Student: A methionine on a helix, flanked by acidic residues, sits at the centre of this site on an HPr domain-containing protein from Bacillaceae. The binder is a nanobody, numbered sequentially along its chain.

Target: MIEKQYHFSASIGLARLASTLVRISNKHLSKVVVEYKGITVELDYTLESIMDVMSLDIRPGDLFHIRFVGIDEVQALQLIEDQFGKMNL

Starting binder: QLQLVESGGGLVQAGGSLRLSCTASGSYHYIGWFRQGPGKEREFVAVIIASSGSTYYVDSVKGRFTISRDNAKNTLYLQMNSLKSEDTAVYYCAARTGPEGSPAYWGKGTRVTVSS

This is the structural model for those sequences.
Amino acid sequence: MIEKQYHFSASIGLARLASTLVRISNKHLSKVVVEYKGITVELDYTLESIMDVMSLDIRPGDLFHIRFVGIDEVQALQLIEDQFGKMNL
Amino acid sequence: QLQLVESGGGLVQAGGSLRLSCTASGSYHYIGWFRQGPGKEREFVAVIIASSGSTYYVDSVKGRFTISRDNAKNTLYLQMNSLKSEDTAVYYCAARTGPEGSPAYWGKGTRVTVSS
């Protein structure tokens, strides 16, 4: 299990963050779990997961965590961090 | 079992406005809109989170579309202004009845065509 902490930047929208996470989760066997203020959402490969992430109501400037759990967890982390670099997270 | 019924789709000229409705048969945790344009995959448009009232939009519709609801009628609205040909799609209402892992429901969709 890998867990990483991120700041939610005011320069991106929550919908863009959610869509990116779901897309990457769909390409991997590992579970991707988003946590904010003690509430967790596990991504389940559906379009509804985009709305599930948004239901966390992550505010700009706040911290949130992503957990990666599975055989390809390092690869999932690497791809997400590559995309976050492109989004200026 | 939650039922979602969309209405309000139609033909509109670019620059025009249209309001979509979605009537829900019960309670939801969140409710929102997706759309599927010709030859495209279904994409997120907008959502309301029931408990907080927070709204979120895909970037391409920010400033043009407004999601809202009338809780007395249990009805979700999407006010679409400054319509572009790219907004042509079947618009679907979608909701989840509880937190993550709870059942999700989809309407049958309502067609919006934006002519140039």

Tutor: Nothing here is measured: the structures and the effects on binding are all a model's predictions.

Student: Binder R96 rests against target D52 and forms a salt bridge with it. Does R96Y improve predicted binding?

Tutor: No, it is predicted to make binding far worse. The mutant has no reliable pose, so we can only infer that losing the positive charge beside an aspartate is costly.

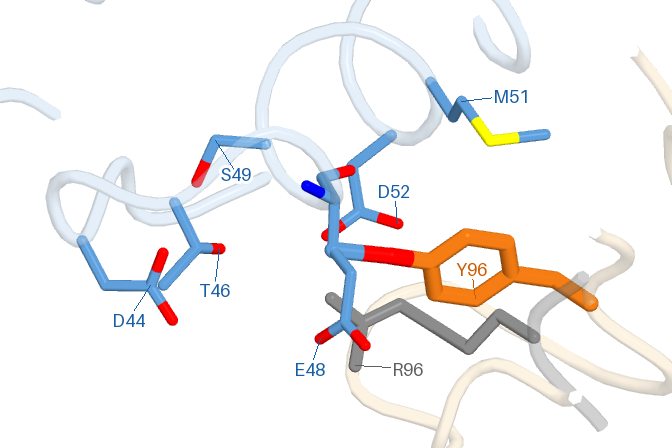
R96Y, with the old side chain in gray, the new one in orange, and target residues including D44, E48 and D52 in blue. Throughout, dashed lines are the polar contacts of just the one model drawn; the text goes by what most predictions agree on, which may be fewer bonds.

Student: Binder I49 touches target S55. Is the I49L mutant a stronger binder?

Tutor: No, it is expected to bind about as well. Leucine reaches target S55 and D57, while binder D59 loses its salt bridge to target R16. Gains and losses may cancel, and the baseline keeps isoleucine.

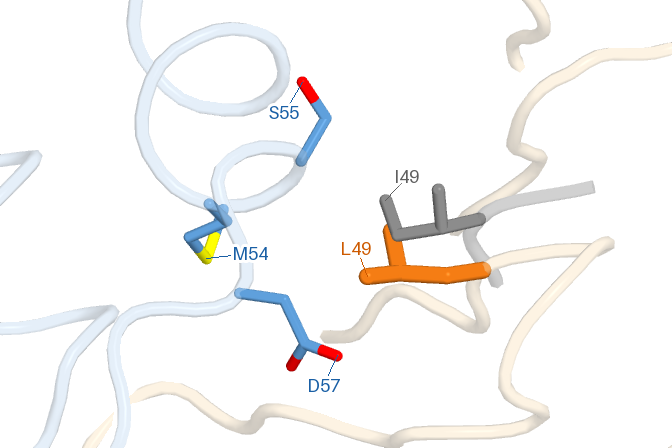
I49L beside target M54, S55 and D57.

Student: Binder E100 lies against target V41 and E42 on a strand, and D52 on the helix. Does E100N gain or lose affinity?

Tutor: It gains predicted affinity and becomes the baseline. Asparagine only grazes target T40 and V41, so the benefit probably comes from removing a negative charge near two acidic residues.

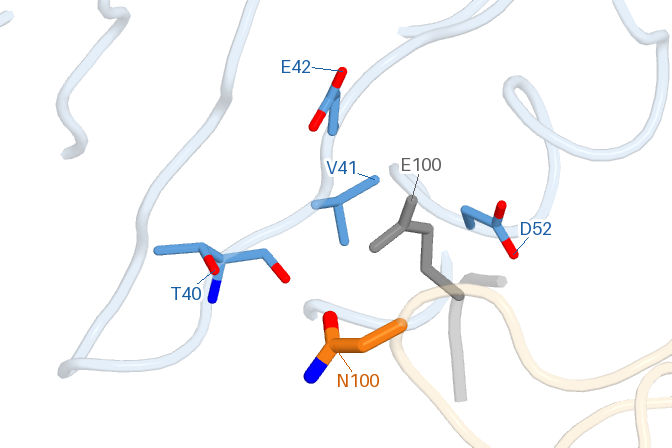
E100N with target T40, V41, E42 and D52.

Student: Binder Y56 packs against target L14 and M54 and hydrogen-bonds to D57 in a target loop. Could Y56T weaken the interaction?

Tutor: Yes, the model expects it to be much weaker, and finds no dependable pose. Threonine keeps a hydroxyl but is probably too short to span that hydrophobic patch and reach the aspartate.

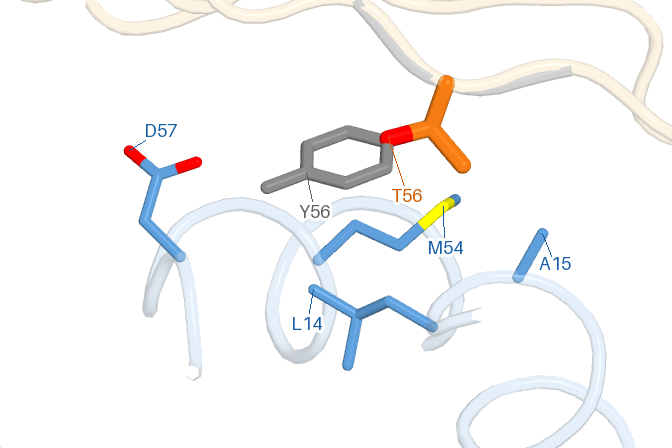
Y56T laid onto the earlier design's pose, with target L14, A15, M54 and D57.

Student: What's the verdict on Y56I, which replaces the same ring with an aliphatic side chain?

Tutor: Very unfavourable, with much weaker predicted binding and again an uncertain pose. Hydrophobicity alone apparently cannot replace tyrosine's reach and hydrogen bond.

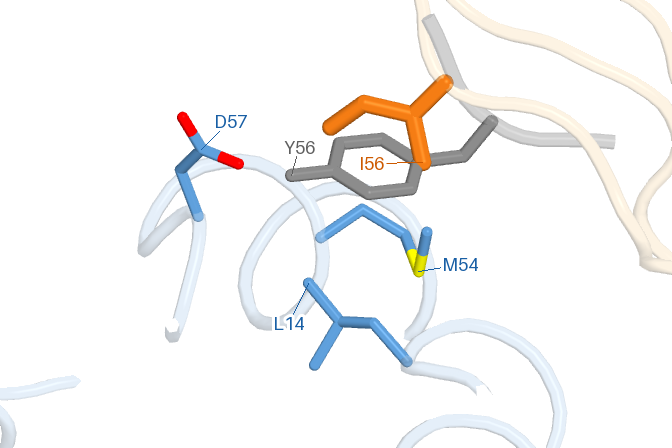
Y56I near target L14, M54 and D57.

Student: With N100 in the baseline, binder I49 still touches target S55. Does I49L improve binding here, or is it a liability?

Tutor: Neither; it is predicted to be roughly neutral, so I49 stays. Leucine again adds target D57, while binder Y30 loses a hydrogen bond to the target E48 backbone. Either isomer seems to fit.

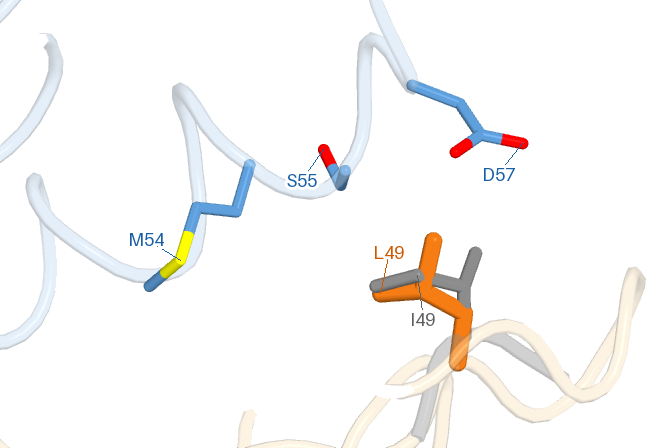
I49L in the E100N background, with target M54, S55 and D57.

Student: Binder Y30 sits against target M51 and D52, hydrogen-bonding to D52 and the E48 backbone. Does Y30M improve binding?

Tutor: Yes, in the model it does, and it joins E100N in the baseline. Methionine gives up both hydrogen bonds and lies along target M51, D52 and S55. A flexible nonpolar chain may follow this helix better than a rigid ring.

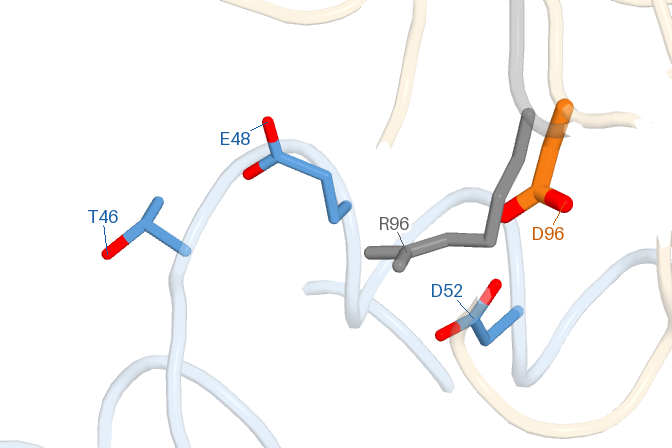
Y30M with target E48, M51, D52 and S55.

Student: Binder A104 contacts target E48. Is the A104N mutant a stronger binder?

Tutor: No, it is predicted to be far weaker. Asparagine touches target E48 and M51, but binder M30, V47 and I49 lose target D52, M51 and S55 respectively. Despite new contacts elsewhere, the larger side chain may upset how the binder sits on the helix.

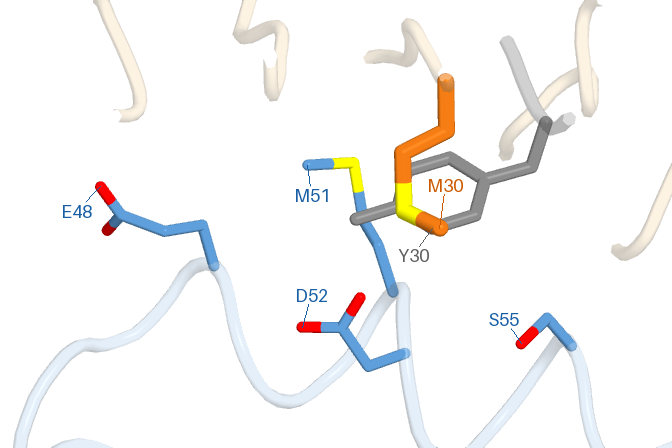
A104N near target E48 and M51, with the old binder laid onto the new pose.

Student: Binder P99 makes no consistent contact with the target. Does P99L gain or lose affinity against the baseline?

Tutor: It gains computed affinity and is carried forward. Leucine packs against target V41 and D52. Binder R96 adds a hydrogen bond to target T46, and binder N100 trades its touch on target V41 for a bond to the T40 backbone. Leucine plausibly fills a gap, and removing proline may let the loop settle.

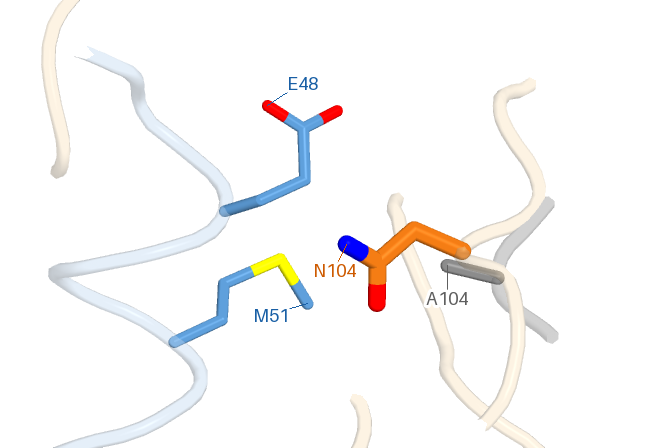
A104N is the substitution drawn here, beside target E48 and M51.



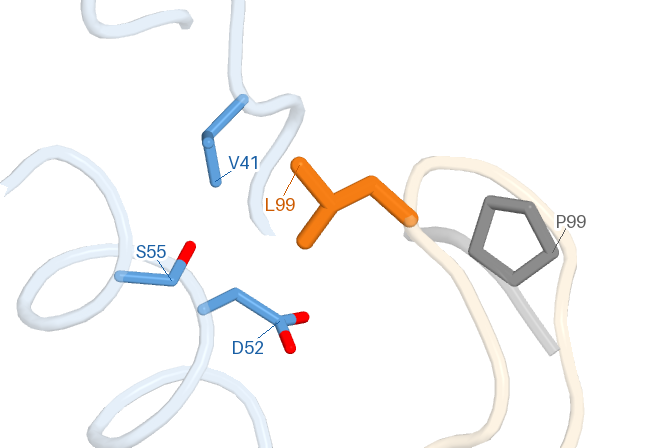
P99L with target V41, D52 and S55.

Student: Binder S54 hydrogen-bonds to target D57. Could S54R weaken the interaction?

Tutor: Yes, a large weakening is predicted. Arginine forms a salt bridge with target D57 but also approaches target R59, and binder M30, R96 and L99 each lose a contact. Repulsion between like charges and added bulk probably outweigh the new bridge.

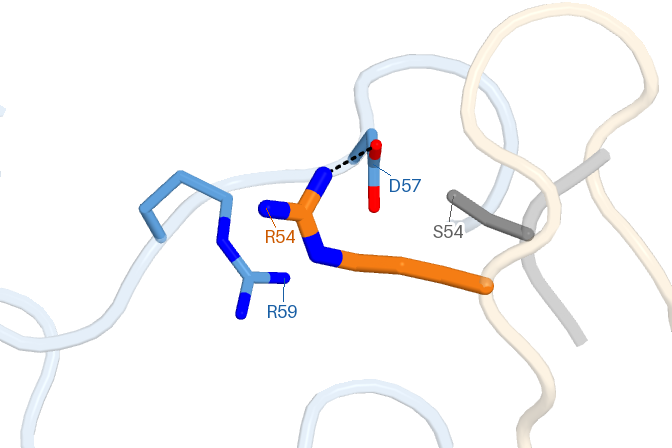
S54R beside target D57 and R59.

Student: Binder Y56 now covers target L14, M54 and D57, with its hydrogen bond to D57. Does Y56W improve binding, or is it a liability?

Tutor: It's a serious liability in the prediction. Tryptophan keeps all those contacts, so they don't explain it. Hydrogen bonds from binder S52 to target D57 and binder R96 to target T46 disappear, which hints that the larger ring disturbs the fit.

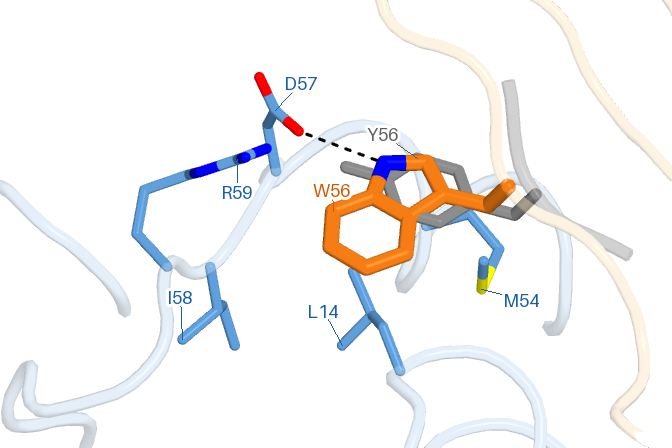
Y56W with target L14, M54, D57, I58 and R59.

Student: Binder N100 now hydrogen-bonds to the target backbone at T40 and E42. Does N100T improve binding?

Tutor: No, modelled binding is far worse. Threonine merely brushes target T40, V41, E42 and D52, and binder L99 loses its packing. Asparagine's amide seems to fasten this loop to the target strand.

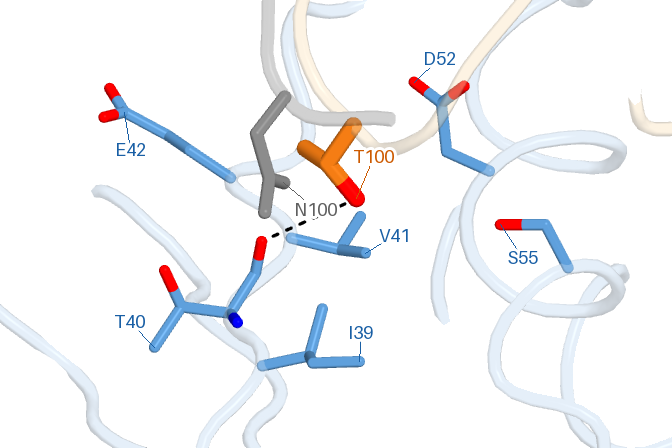
N100T near target T40, V41, E42 and D52, with the old binder laid onto the new pose.

Student: Binder R96 now forms salt bridges with target D44 and D52 and a hydrogen bond with T46. Does R96G gain or lose affinity?

Tutor: It loses predicted affinity. Glycine has only a faint contact with target M51. Binder H29 picks up target S55, but that apparently cannot make up for the missing charge pairs.

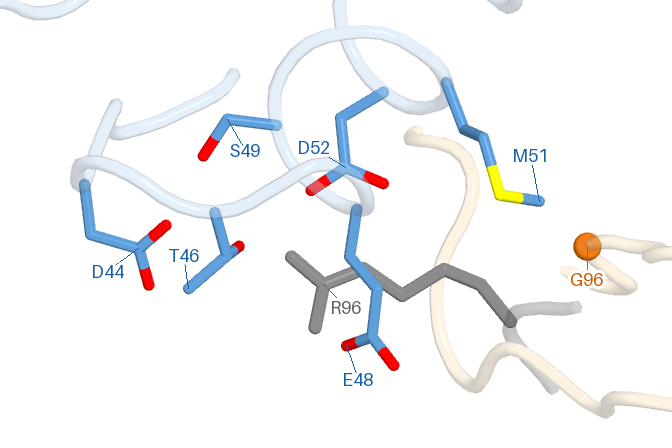
R96G with target residues including D44, T46, M51 and D52.

Student: Y56K puts a positive charge where the binder's ring meets target L14, M54 and D57. Could it weaken the interaction?

Tutor: Yes, it is expected to weaken it greatly. Lysine touches target M54 and forms a salt bridge with D57, but misses L14, and binder S52 and S54 both lose their bonds to that aspartate. One charge pair seems a poor trade for that network.

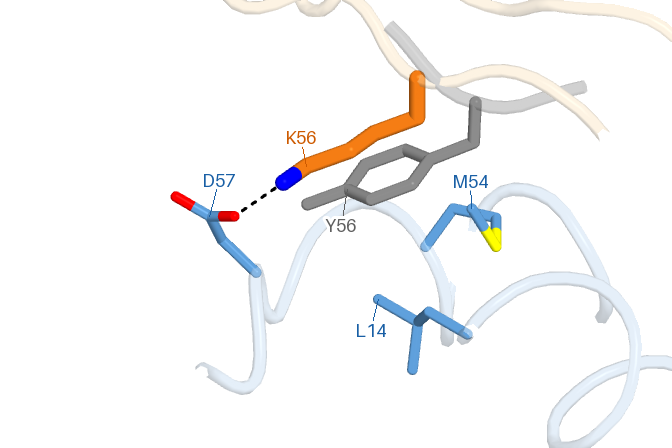
Y56K beside target L14, M54 and D57.

Student: What's the verdict on N100F, replacing the binder amide that bonds to the target T40 and E42 backbone?

Tutor: Unfavourable, with far weaker computed binding. Phenylalanine leans on target V41 and D52, and binder R96 loses its bridge to target D44. As with threonine, losing the backbone hydrogen bonds is the likely cost.

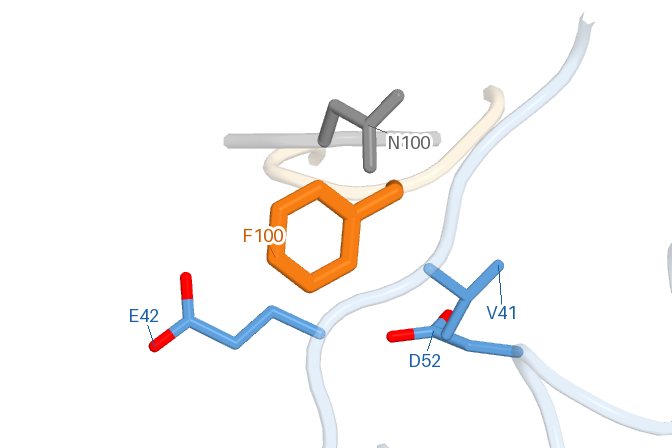
N100F with target V41, E42 and D52.

Student: Binder M30 lies along target M51, D52 and S55. Does M30V improve binding, or is it a liability?

Tutor: Neither; predicted binding is about the same, and the baseline keeps methionine. Valine holds target M51 and S55 but not D52, while binder H29 gains a hydrogen bond to target S55, perhaps compensating.

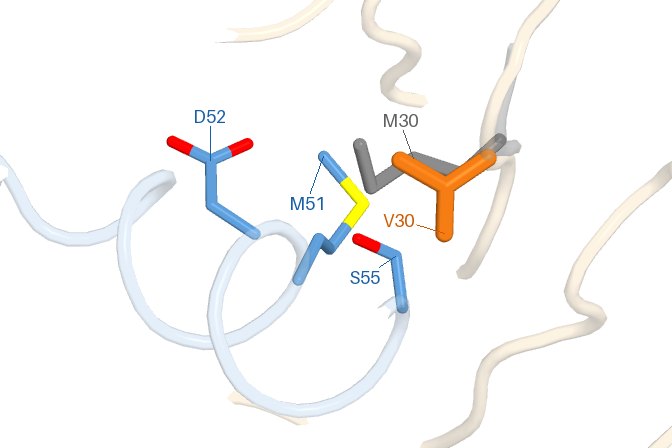
M30V near target M51, D52 and S55.

Student: Back at the binder tyrosine covering target L14, M54 and D57, does Y56R help or hurt?

Tutor: It's predicted to be a major liability. Arginine packs against target M54 and D57, bonding to the first's backbone and forming a salt bridge with the second. Yet target L14 is left uncovered, and binder S52 loses its bond to target D57. Tyrosine's particular shape again seems to matter more than charge.

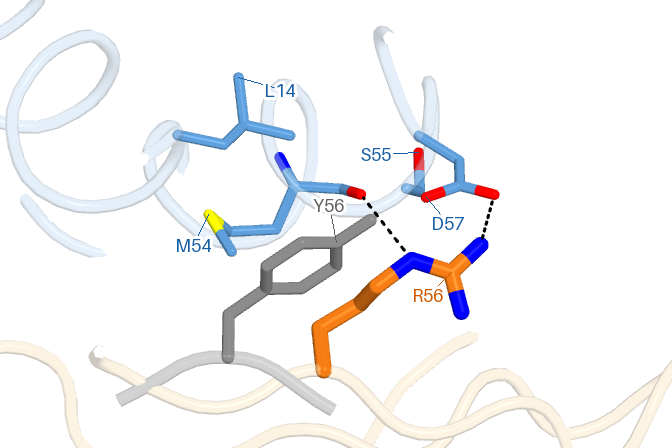
Y56R with target L14, M54, S55 and D57.

Student: Which design comes out best overall?

Tutor: Y30M+E100N+P99L, which has a confidently modelled interface and is predicted to bind far better than the start.

Final binder: QLQLVESGGGLVQAGGSLRLSCTASGSYHMIGWFRQGPGKEREFVAVIIASSGSTYYVDSVKGRFTISRDNAKNTLYLQMNSLKSEDTAVYYCAARTGLNGSPAYWGKGTRVTVSS

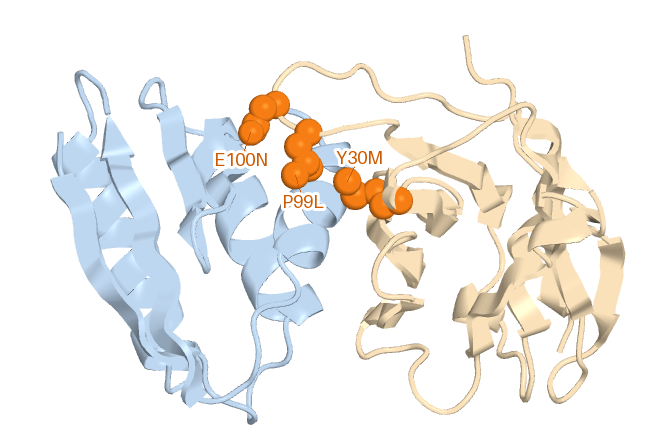
The whole final complex, with the target in pale blue, the binder in pale orange, and the side chains of Y30M+E100N+P99L as orange spheres.

Student: So what does this target want from a binder?

Tutor: The predictions favour nonpolar cover over target L47, I50, M51 and M54. Binder F34, F44 and V47 supply much of it, though no substitution tests them. Nearby, methionine or valine suits binder position 30, and isoleucine or leucine suits 49.

On one side, they favour tyrosine at binder 56, spanning target L14 and M54 and sharing target D57 with binder S52 and S54. On the other, they favour arginine at binder 96 for target D44 and D52, leucine at 99 against target V41, and asparagine at 100 for the strand's backbone.

They argue against replacing binder Y56 or R96, against glutamate, threonine or phenylalanine at 100, and against enlarging A104 to asparagine. They also disfavour adding positive charge at binder 54 or 56, even when it makes a salt bridge with target D57.